An arginine, long and positively charged, projects from the helical site studied here on an RNA polymerase sigma-70 region 2 domain-containing protein from Enterobacterales. The binder is a 119-residue nanobody, numbered sequentially along its chain rather than by an antibody scheme. All structures and binding outcomes are computed, not measured.

Target sequence: MTTSDVRSQLAAHLARLWRYGLILSHNRDIAEELVQSTCVRALERSAQFTPGTRIDRWLFTILHSIWISELRARHVRRGKASSKTTRTRHRRSRNE

Starting nanobody: QVQLAETGGGLVQPGGARTLSCAASESISSFLGMGWYRQAPGKPRELVAEILISGFTNYGDSLKGRFTISRDNAANTVNLQMNNLAPEDTALYYCNALLIRGPRLFDYWGQGTQVTVSS

The two are predicted to dock like this:
């Protein structure tokens, strides 16, 4: 599959990818970033496209993988696990 | 509207070199990718080289090793270095930029610059 063919396939599926990004993130700016990253990754890997692979499944797999990586990065940055642990022992569990 | 302006075309002798430059009206970091295409008389337009926002480069199948694409962020240009030019490289060379906005993908094209390799 040539680079031109991959561009055509991206264009054909972009609306679905964008809607999926919106569903995952609930944020237009994040969804646009996810879709852009998906397109970059697809174009980078276009020479590695295997015949018989469903292009739409492949694109959605890329987008989902990027989203999961973003969730992990956000979790680490926030220290949310430590904060949640502290909050779990908050006032509601105390008897007074 | 994005505007792309090519420079650097002209007449060159076989075996010679030439650098094409494409200036963009917006920051080149705004595009998913930028690249160069060419069209010789009577032939379809074909990819020469592209550079993605990630820095990844891709070249037309028969052009690897002779042509190099690069970004110059300070000049806001994308450049194509062409070496060891041959008559078959004679073509109109177009700059292209690819932009994503929401659910839509947009292509922008320059007017092209002619490269002619004399025999």
């Amino acid at each position: 599959m040539t680079t031109s063919d991959v561009r055509s396939q991206l264009a054909a599926h972009l609306a679905r990818l964008w809607r999926y990004g919106l569903i995952l993130s609930h944020n237009r700016d994040i969804a646009e970033e996810l879709v852009q990253s998906t397109c970059v990754r697809a174009l980078e890997r276009s020479a590695q496209f295997t015949p018989g692979t469903r292009i739409d499944r492949w694109l959605f797999t890329i987008l989902h993988s990027i989203w999961i990586s973003e969730l992990r990065a956000r979790h680490v940055r926030r220290g949310k696990a430590s904060s949640k642990t502290t909050r779990t022992r908050h006032r509601r569990s105390r008897n007074e | 509207q994005v505007q792309l302006a090519e420079t650097g075309g002209g007449l060159v002798q076989p075996g010679g070199a030439r650098t094409l430059s494409c200036a963009a009206s917006e920051s080149i970091s705004s595009f998913l990718g930028m690249g160069w295409y060419r069209q010789a008389p009577g032939k379809p337009r074909e990819l020469v080289a592209e550079i993605l926002i990630s820095g990844f480069t891709n070249y037309g199948d028969s052009l690897k090793g002779r042509f190099t694409i690069s970004r110059d962020n300070a000049a806001n240009t994308v450049n194509l270095q062409m070496n060891n030019l041959a008559p078959e490289d004679t073509a109109l060379y177009y700059c292209n930029a690819l932009l994503i906005r929401g659910p839509r993908l947009f292509d922008y094209w320059g007017q092209g610059t002619q490269v002619t390799v004399s025999s």

In the starting model, target Arg7 forms salt bridges with binder Glu50 and Asp107 and hydrogen bonds with binder Tyr37 and Asn96. Nearby, CDR1 lies against target Gln36, Cys39 and Val40, CDR2 meets Thr3, Leu43 and Glu44, and CDR3 reaches Leu14, Ala15 and Trp18. Every mutation is in the binder and is made on the best design so far.

## Variant 1

For binding to the target, p.Gly102Val in CDR3 is predicted to be beneficial. Glycine only grazes target Leu14, Trp18 and Glu32, whereas valine packs against Trp18, Glu32 and Val35. Binder Ile100 also shifts from target Cys39 to Val35. Added nonpolar contact may explain the gain, and Val102 is carried forward.

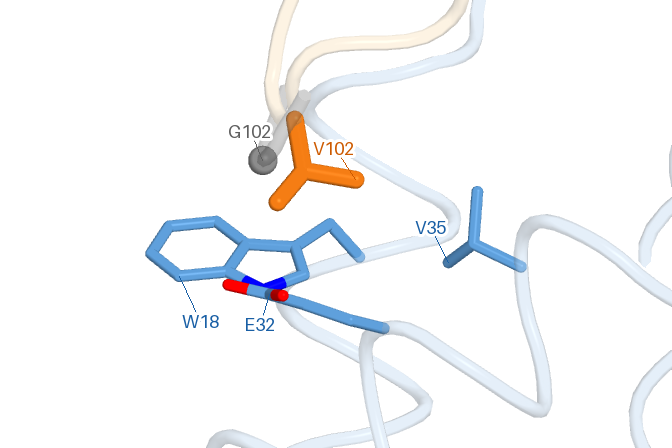
The p.Gly102Val site, with the old residue in gray, the new side chain in orange and target Trp18, Glu32 and Val35 in blue. In every panel, a dashed line is a polar contact in that particular model; only those that persist from model to model count as bonds in the text.

## Variant 2

Relative to the best design so far, p.Leu52Tyr in CDR2 probably binds the same. Leucine rests on target Leu43 and Glu44, and tyrosine retains only Leu43, while binder Glu50 gains packing and a hydrogen bond at target Thr3. The larger ring brings no apparent net advantage and is not kept.

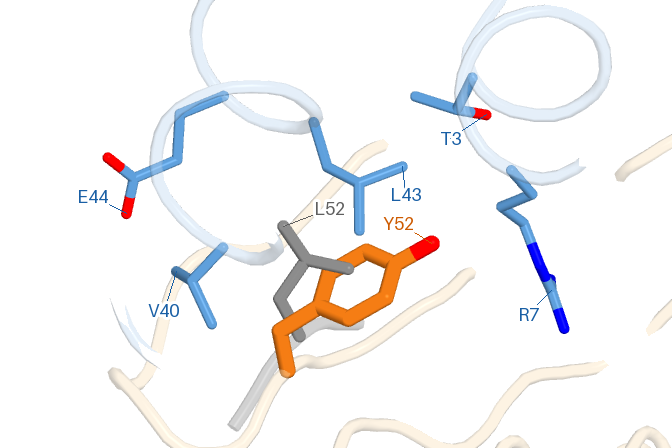
The p.Leu52Tyr mutation with target Thr3, Arg7, Val40, Leu43 and Glu44.

## Variant 3

The computed verdict on p.Gly33Leu in CDR1 with p.Leu52Val in CDR2 is improved binding. Position 33, previously without steady contact, now packs on target Leu43, and Val52 keeps Leu43 while exchanging Glu44 for Val40. Binder Leu32 also reaches target Leu43, Glu50 hydrogen-bonds to target Thr3, and Ile100 leaves target Leu14 and Val35 for Cys39.

Fuller hydrophobic enclosure of target Leu43 is a plausible cause, although the mutations' separate effects are unknown. Both are carried forward.

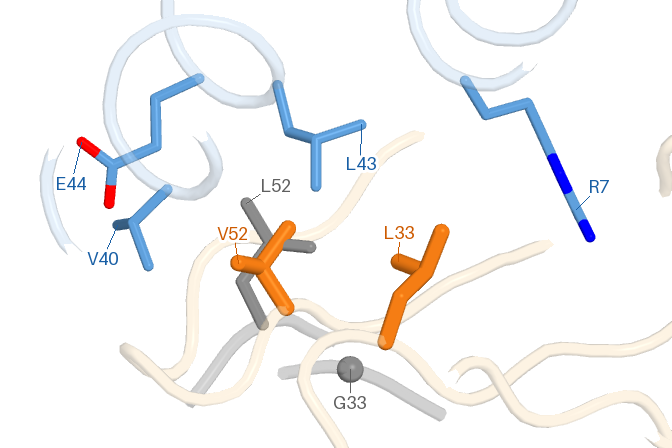
The p.Gly33Leu and p.Leu52Val mutations with target Arg7, Val40, Leu43 and Glu44.

## Variant 4

After p.Glu50Leu in CDR2 with p.Leu99Arg and p.Asp107Glu in CDR3, the predicted affinity for the target is higher. Glu50, which by now hydrogen-bonds and packs with target Thr3, gives way to a leucine that only packs there. Position 99 has no steady contact in either form, and Glu107 preserves the salt bridge to target Arg7. A backbone hydrogen bond between binder Pro103 and target Ala15 disappears.

These contacts do not explain the gain, though leucine may be easier to bury than a charged glutamate. All three mutations are kept, with none individually credited.

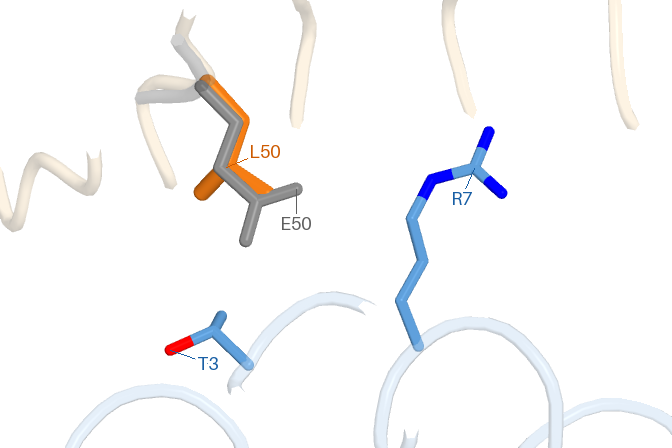
The p.Glu50Leu mutation with target Thr3 and Arg7.

## Variant 5

For binding to the target, p.Asn96Gly in CDR3 is predicted to be strongly detrimental. Asparagine hydrogen-bonds to target Arg7, whereas glycine makes no steady contact. An arginine enclosed in an interface needs polar partners to replace water, so losing this one is probably costly. Asn96 stays.

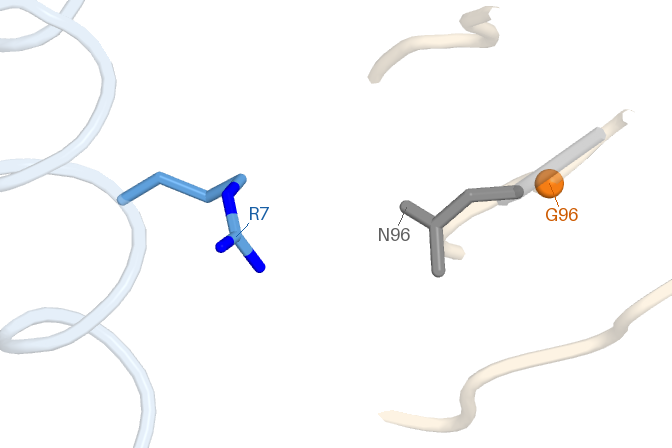
The p.Asn96Gly mutation with target Arg7.

## Variant 6

Relative to the best design so far, p.Leu32Ser in CDR1 with p.Ile53Arg in CDR2 probably binds far worse. Beforehand, Leu32 covers target Cys39, Val40 and Leu43, and Ile53 brushes target Gln36 and Val40. The variant has no reliably modelled binding position, so its contacts are unknown. Either the lost nonpolar bulk or the new charge could be responsible, and neither mutation is kept.

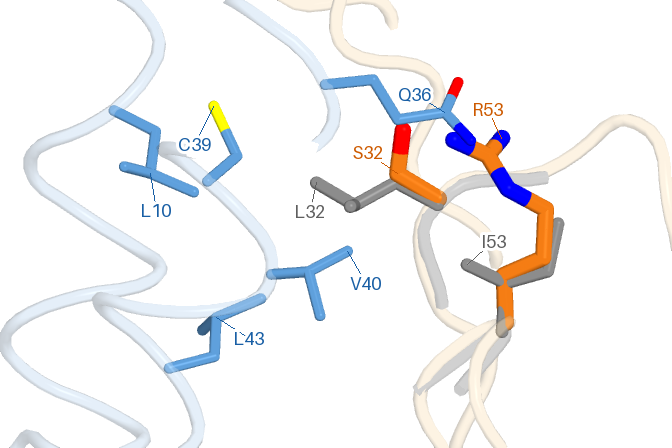
The p.Leu32Ser and p.Ile53Arg variant laid onto the earlier design's pose, with target Leu10, Gln36, Cys39, Val40 and Leu43.

## Variant 7

The computed verdict on p.Ser54Ile in CDR2 is greatly reduced binding. Serine hydrogen-bonds to target Glu44, while isoleucine packs on Val40 instead, and binder Leu105 gains contact with target Leu14. The added packing apparently cannot make up for depriving the carboxylate of a hydrogen-bond donor. Ser54 stays.

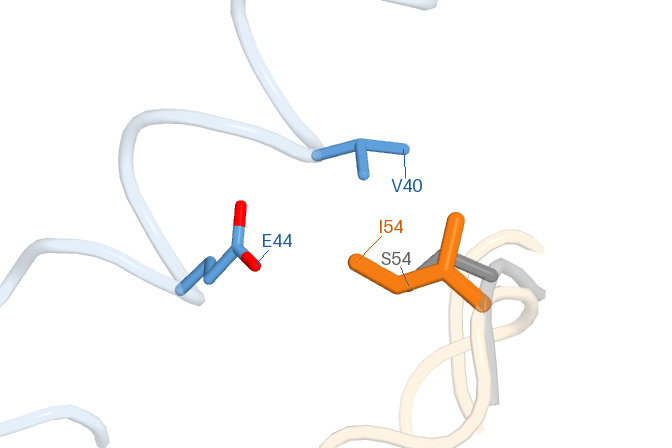
The p.Ser54Ile mutation with target Val40 and Glu44.

## Variant 8

After p.Arg104Val in CDR3, the predicted affinity for the target is about the same. Both side chains make only glancing contact with target Leu14, which suggests that neither charge nor length matters much at this peripheral position. The mutation is not adopted.

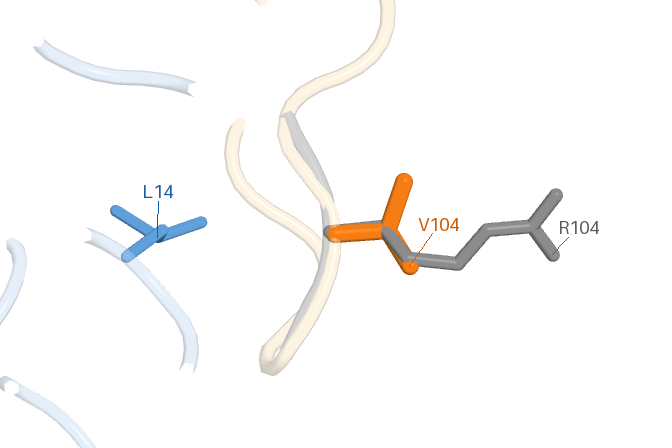
The p.Arg104Val mutation with target Leu14.

## Variant 9

For binding to the target, p.Asn58Thr in CDR2 is predicted to be roughly neutral. Threonine keeps asparagine's packing on target Thr3 but not its hydrogen bond, and binder Leu50 also loses contact with Thr3. This bond seems dispensable, perhaps because water can replace it near the end of the target chain. Asn58 remains.

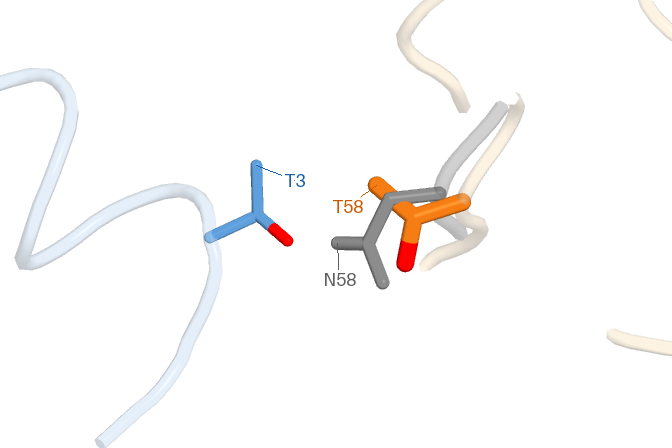
The p.Asn58Thr mutation with target Thr3.

## Variant 10

Relative to the best design so far, p.Leu50Ile with p.Phe56Val, both in CDR2, probably binds much worse. Position 50 gives up packing on target Thr3 and merely skims Leu43. Val56 keeps phenylalanine's contact with target Glu44 but loses Leu43. Binder Leu32 slips from target Cys39 and Val40 to Gln36, and binder Leu33 loses its packing on target Arg7.

New contacts from binder Val52 to target Glu44 and from binder Ile100 to target Leu14 apparently do not compensate for the disturbed hydrophobic cluster. The effect cannot be assigned to one mutation, and both are dropped.

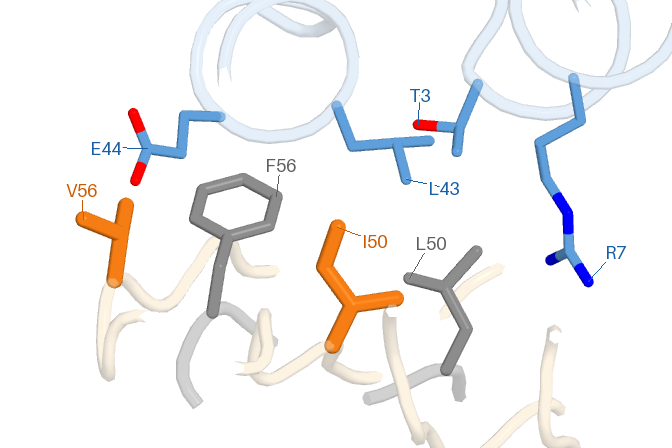
The p.Leu50Ile and p.Phe56Val mutations with target Thr3, Arg7, Leu43 and Glu44.

## Variant 11

The computed verdict on p.Leu32Ala in CDR1 is sharply reduced binding. Leucine spans target Cys39, Val40 and Leu43, and with alanine the nanobody can no longer be placed with confidence. As with serine in variant 6, a small side chain is probably unable to cover this patch, and here no second mutation is involved. Leu32 stays.

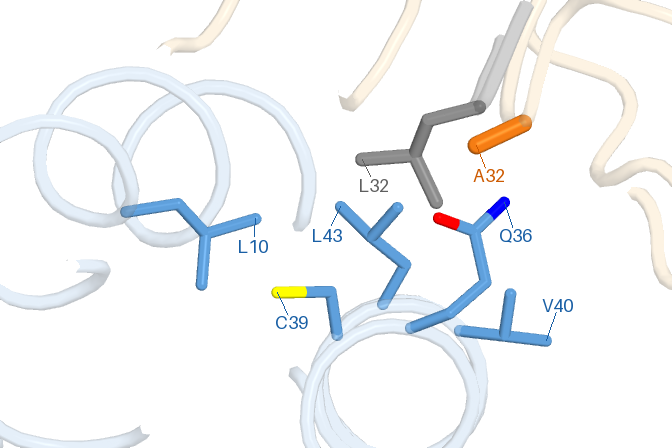
The p.Leu32Ala mutation with target Leu10, Gln36, Cys39, Val40 and Leu43.

## Variant 12

After p.Phe56Leu in CDR2 with p.Ile100Glu in CDR3, the predicted affinity for the target is much lower. Leu56 retains target Glu44 but loses Leu43. Where Ile100 packs on target Gln36 and Cys39, glutamate only brushes these residues, Leu14 and Val35. Binder Asn58 and Pro103 lose packing on target Thr3 and Trp18, respectively, while binder Leu105 gains target Leu14.

Both the missing ring and a charge on a largely nonpolar surface could contribute. Neither mutation is kept.

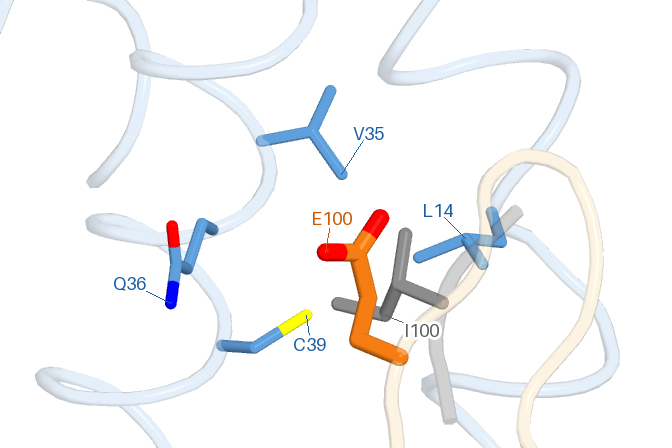
The p.Ile100Glu mutation with target Leu14, Val35, Gln36 and Cys39.

## Variant 13

For binding to the target, p.Leu50Thr in CDR2 with p.Asn96Ala and p.Leu105Met in CDR3 is predicted to be highly detrimental. Thr50 trades packing on target Thr3 for faint contact with Thr3 and Arg7, and Ala96 loses the hydrogen bond to Arg7. Met105 adds target Leu14 to leucine's contacts with Leu10 and Ala11. Binder Asn58 and Ile100 stop packing on target Thr3 and Gln36, respectively.

Variant 5 makes position 96 a likely contributor, but the effects are not separated here. The set is discarded.

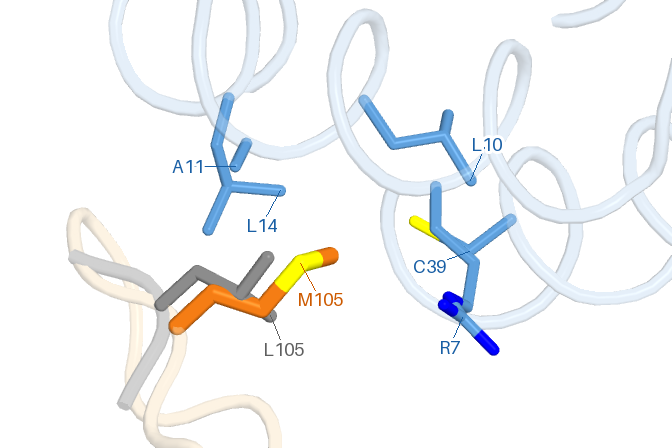
The p.Leu105Met mutation with target Arg7, Leu10, Ala11, Leu14 and Cys39.

## Variant 14

Relative to the best design so far, the reversion p.Val102Gly in CDR3 probably binds the same. Packing on target Trp18, Glu32 and Val35 is replaced by a backbone hydrogen bond to Glu32. Binder Ile100 and Leu105 reach target Leu14, and Leu105 leaves Leu10. These adjustments may offset the loss, suggesting that valine's advantage in variant 1 depends on the surrounding sequence. Val102 remains.

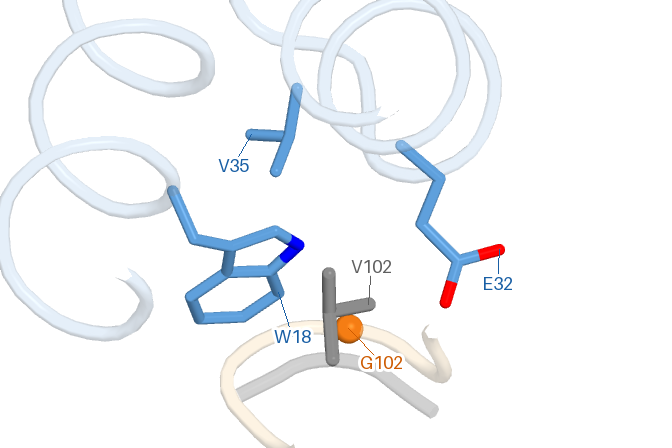
The p.Val102Gly mutation with target Trp18, Glu32 and Val35.

## Variant 15

The computed verdict on p.Asn96Ser, p.Pro103Tyr and p.Glu107Gln, all in CDR3, is reduced binding. Ser96 loses the hydrogen bond to target Arg7, and uncharged Gln107 replaces the salt bridge with marginal contact. Tyr103 keeps proline's contacts with target Ala15 and Trp18 and adds Leu14. Binder Leu105 moves from target Leu10 to Leu14, while binder Ile100 and Val102 lose target Gln36 and Val35, respectively.

Weaker polar pairing with Arg7 is a plausible cause, though no mutation is isolated. None is kept.

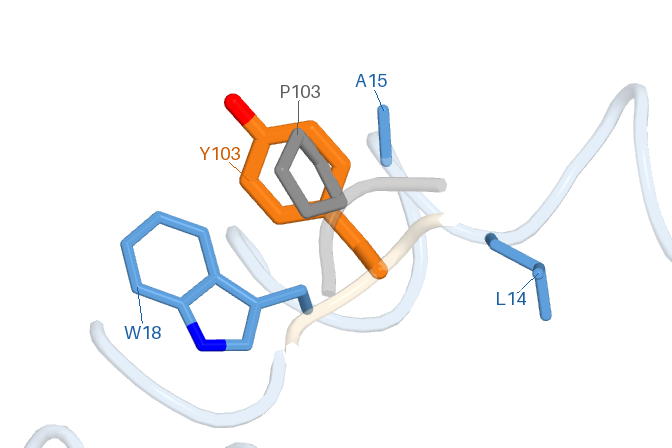
The p.Pro103Tyr mutation with target Leu14, Ala15 and Trp18.

## Variant 16

After p.Leu33Phe in CDR1, the predicted affinity for the target is far lower. Both side chains pack on target Arg7 and Leu43. Binder Ile100 exchanges target Gln36 for Leu14, and binder Asn58 loses packing on target Thr3. The contacts do not account for so large a drop, though the rigid ring may crowd the space. Leu33 stays.

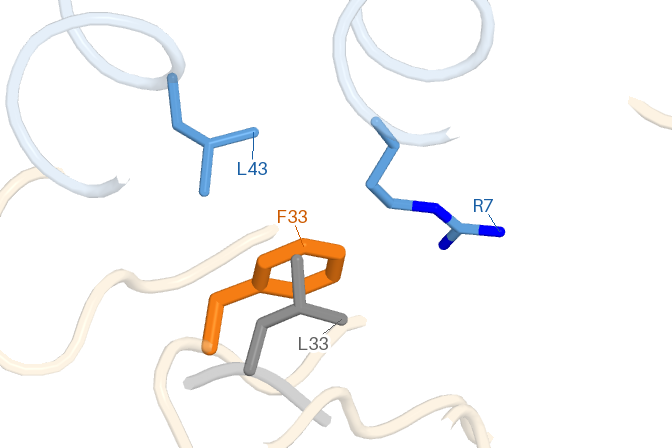
The p.Leu33Phe mutation with target Arg7 and Leu43.

## What the predictions favor

The overall best design is variant 4, which carries p.Gly33Leu, p.Glu50Leu, p.Leu52Val, p.Leu99Arg, p.Gly102Val and p.Asp107Glu. Its interface is confidently modelled, and it is predicted to bind far better than the starting nanobody.

Final nanobody: QVQLAETGGGLVQPGGARTLSCAASESISSFLLMGWYRQAPGKPRELVALIVISGFTNYGDSLKGRFTISRDNAANTVNLQMNNLAPEDTALYYCNALRIRVPRLFEYWGQGTQVTVSS

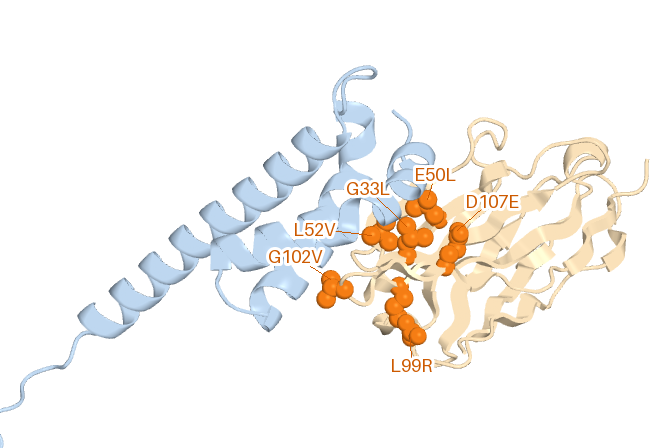
The final complex, with the target in pale blue, the binder in pale orange and side chains that differ from the start as orange spheres.

The predictions favor polar partners for the target's charges. Target Arg7 is held by binder Asn96, Tyr37 and an acidic residue at 107, with Leu33 and Leu98 packed alongside, and target Glu44 is paired with the hydroxyl of binder Ser54. Of these polar partners, Asn96 and Ser54 have direct support from single mutations.

They also favor closely fitted hydrophobic side chains over target Cys39, Val40 and Leu43: binder Leu32 most clearly, with Leu33, Val52, Phe56 and Ile100. Binder Pro103 and Leu105 extend the packing to target Leu10, Ala11, Ala15 and Trp18. Binder positions 58, 102 and 104 tolerate the alternatives tried.

The changes to avoid are shrinking binder Leu32, placing phenylalanine at 33, and removing the hydrogen bonds at 54 or 96. Replacing Leu50 or Phe56, charging position 100 and neutralizing position 107 also appear unfavorable, although that evidence comes only from combined mutations.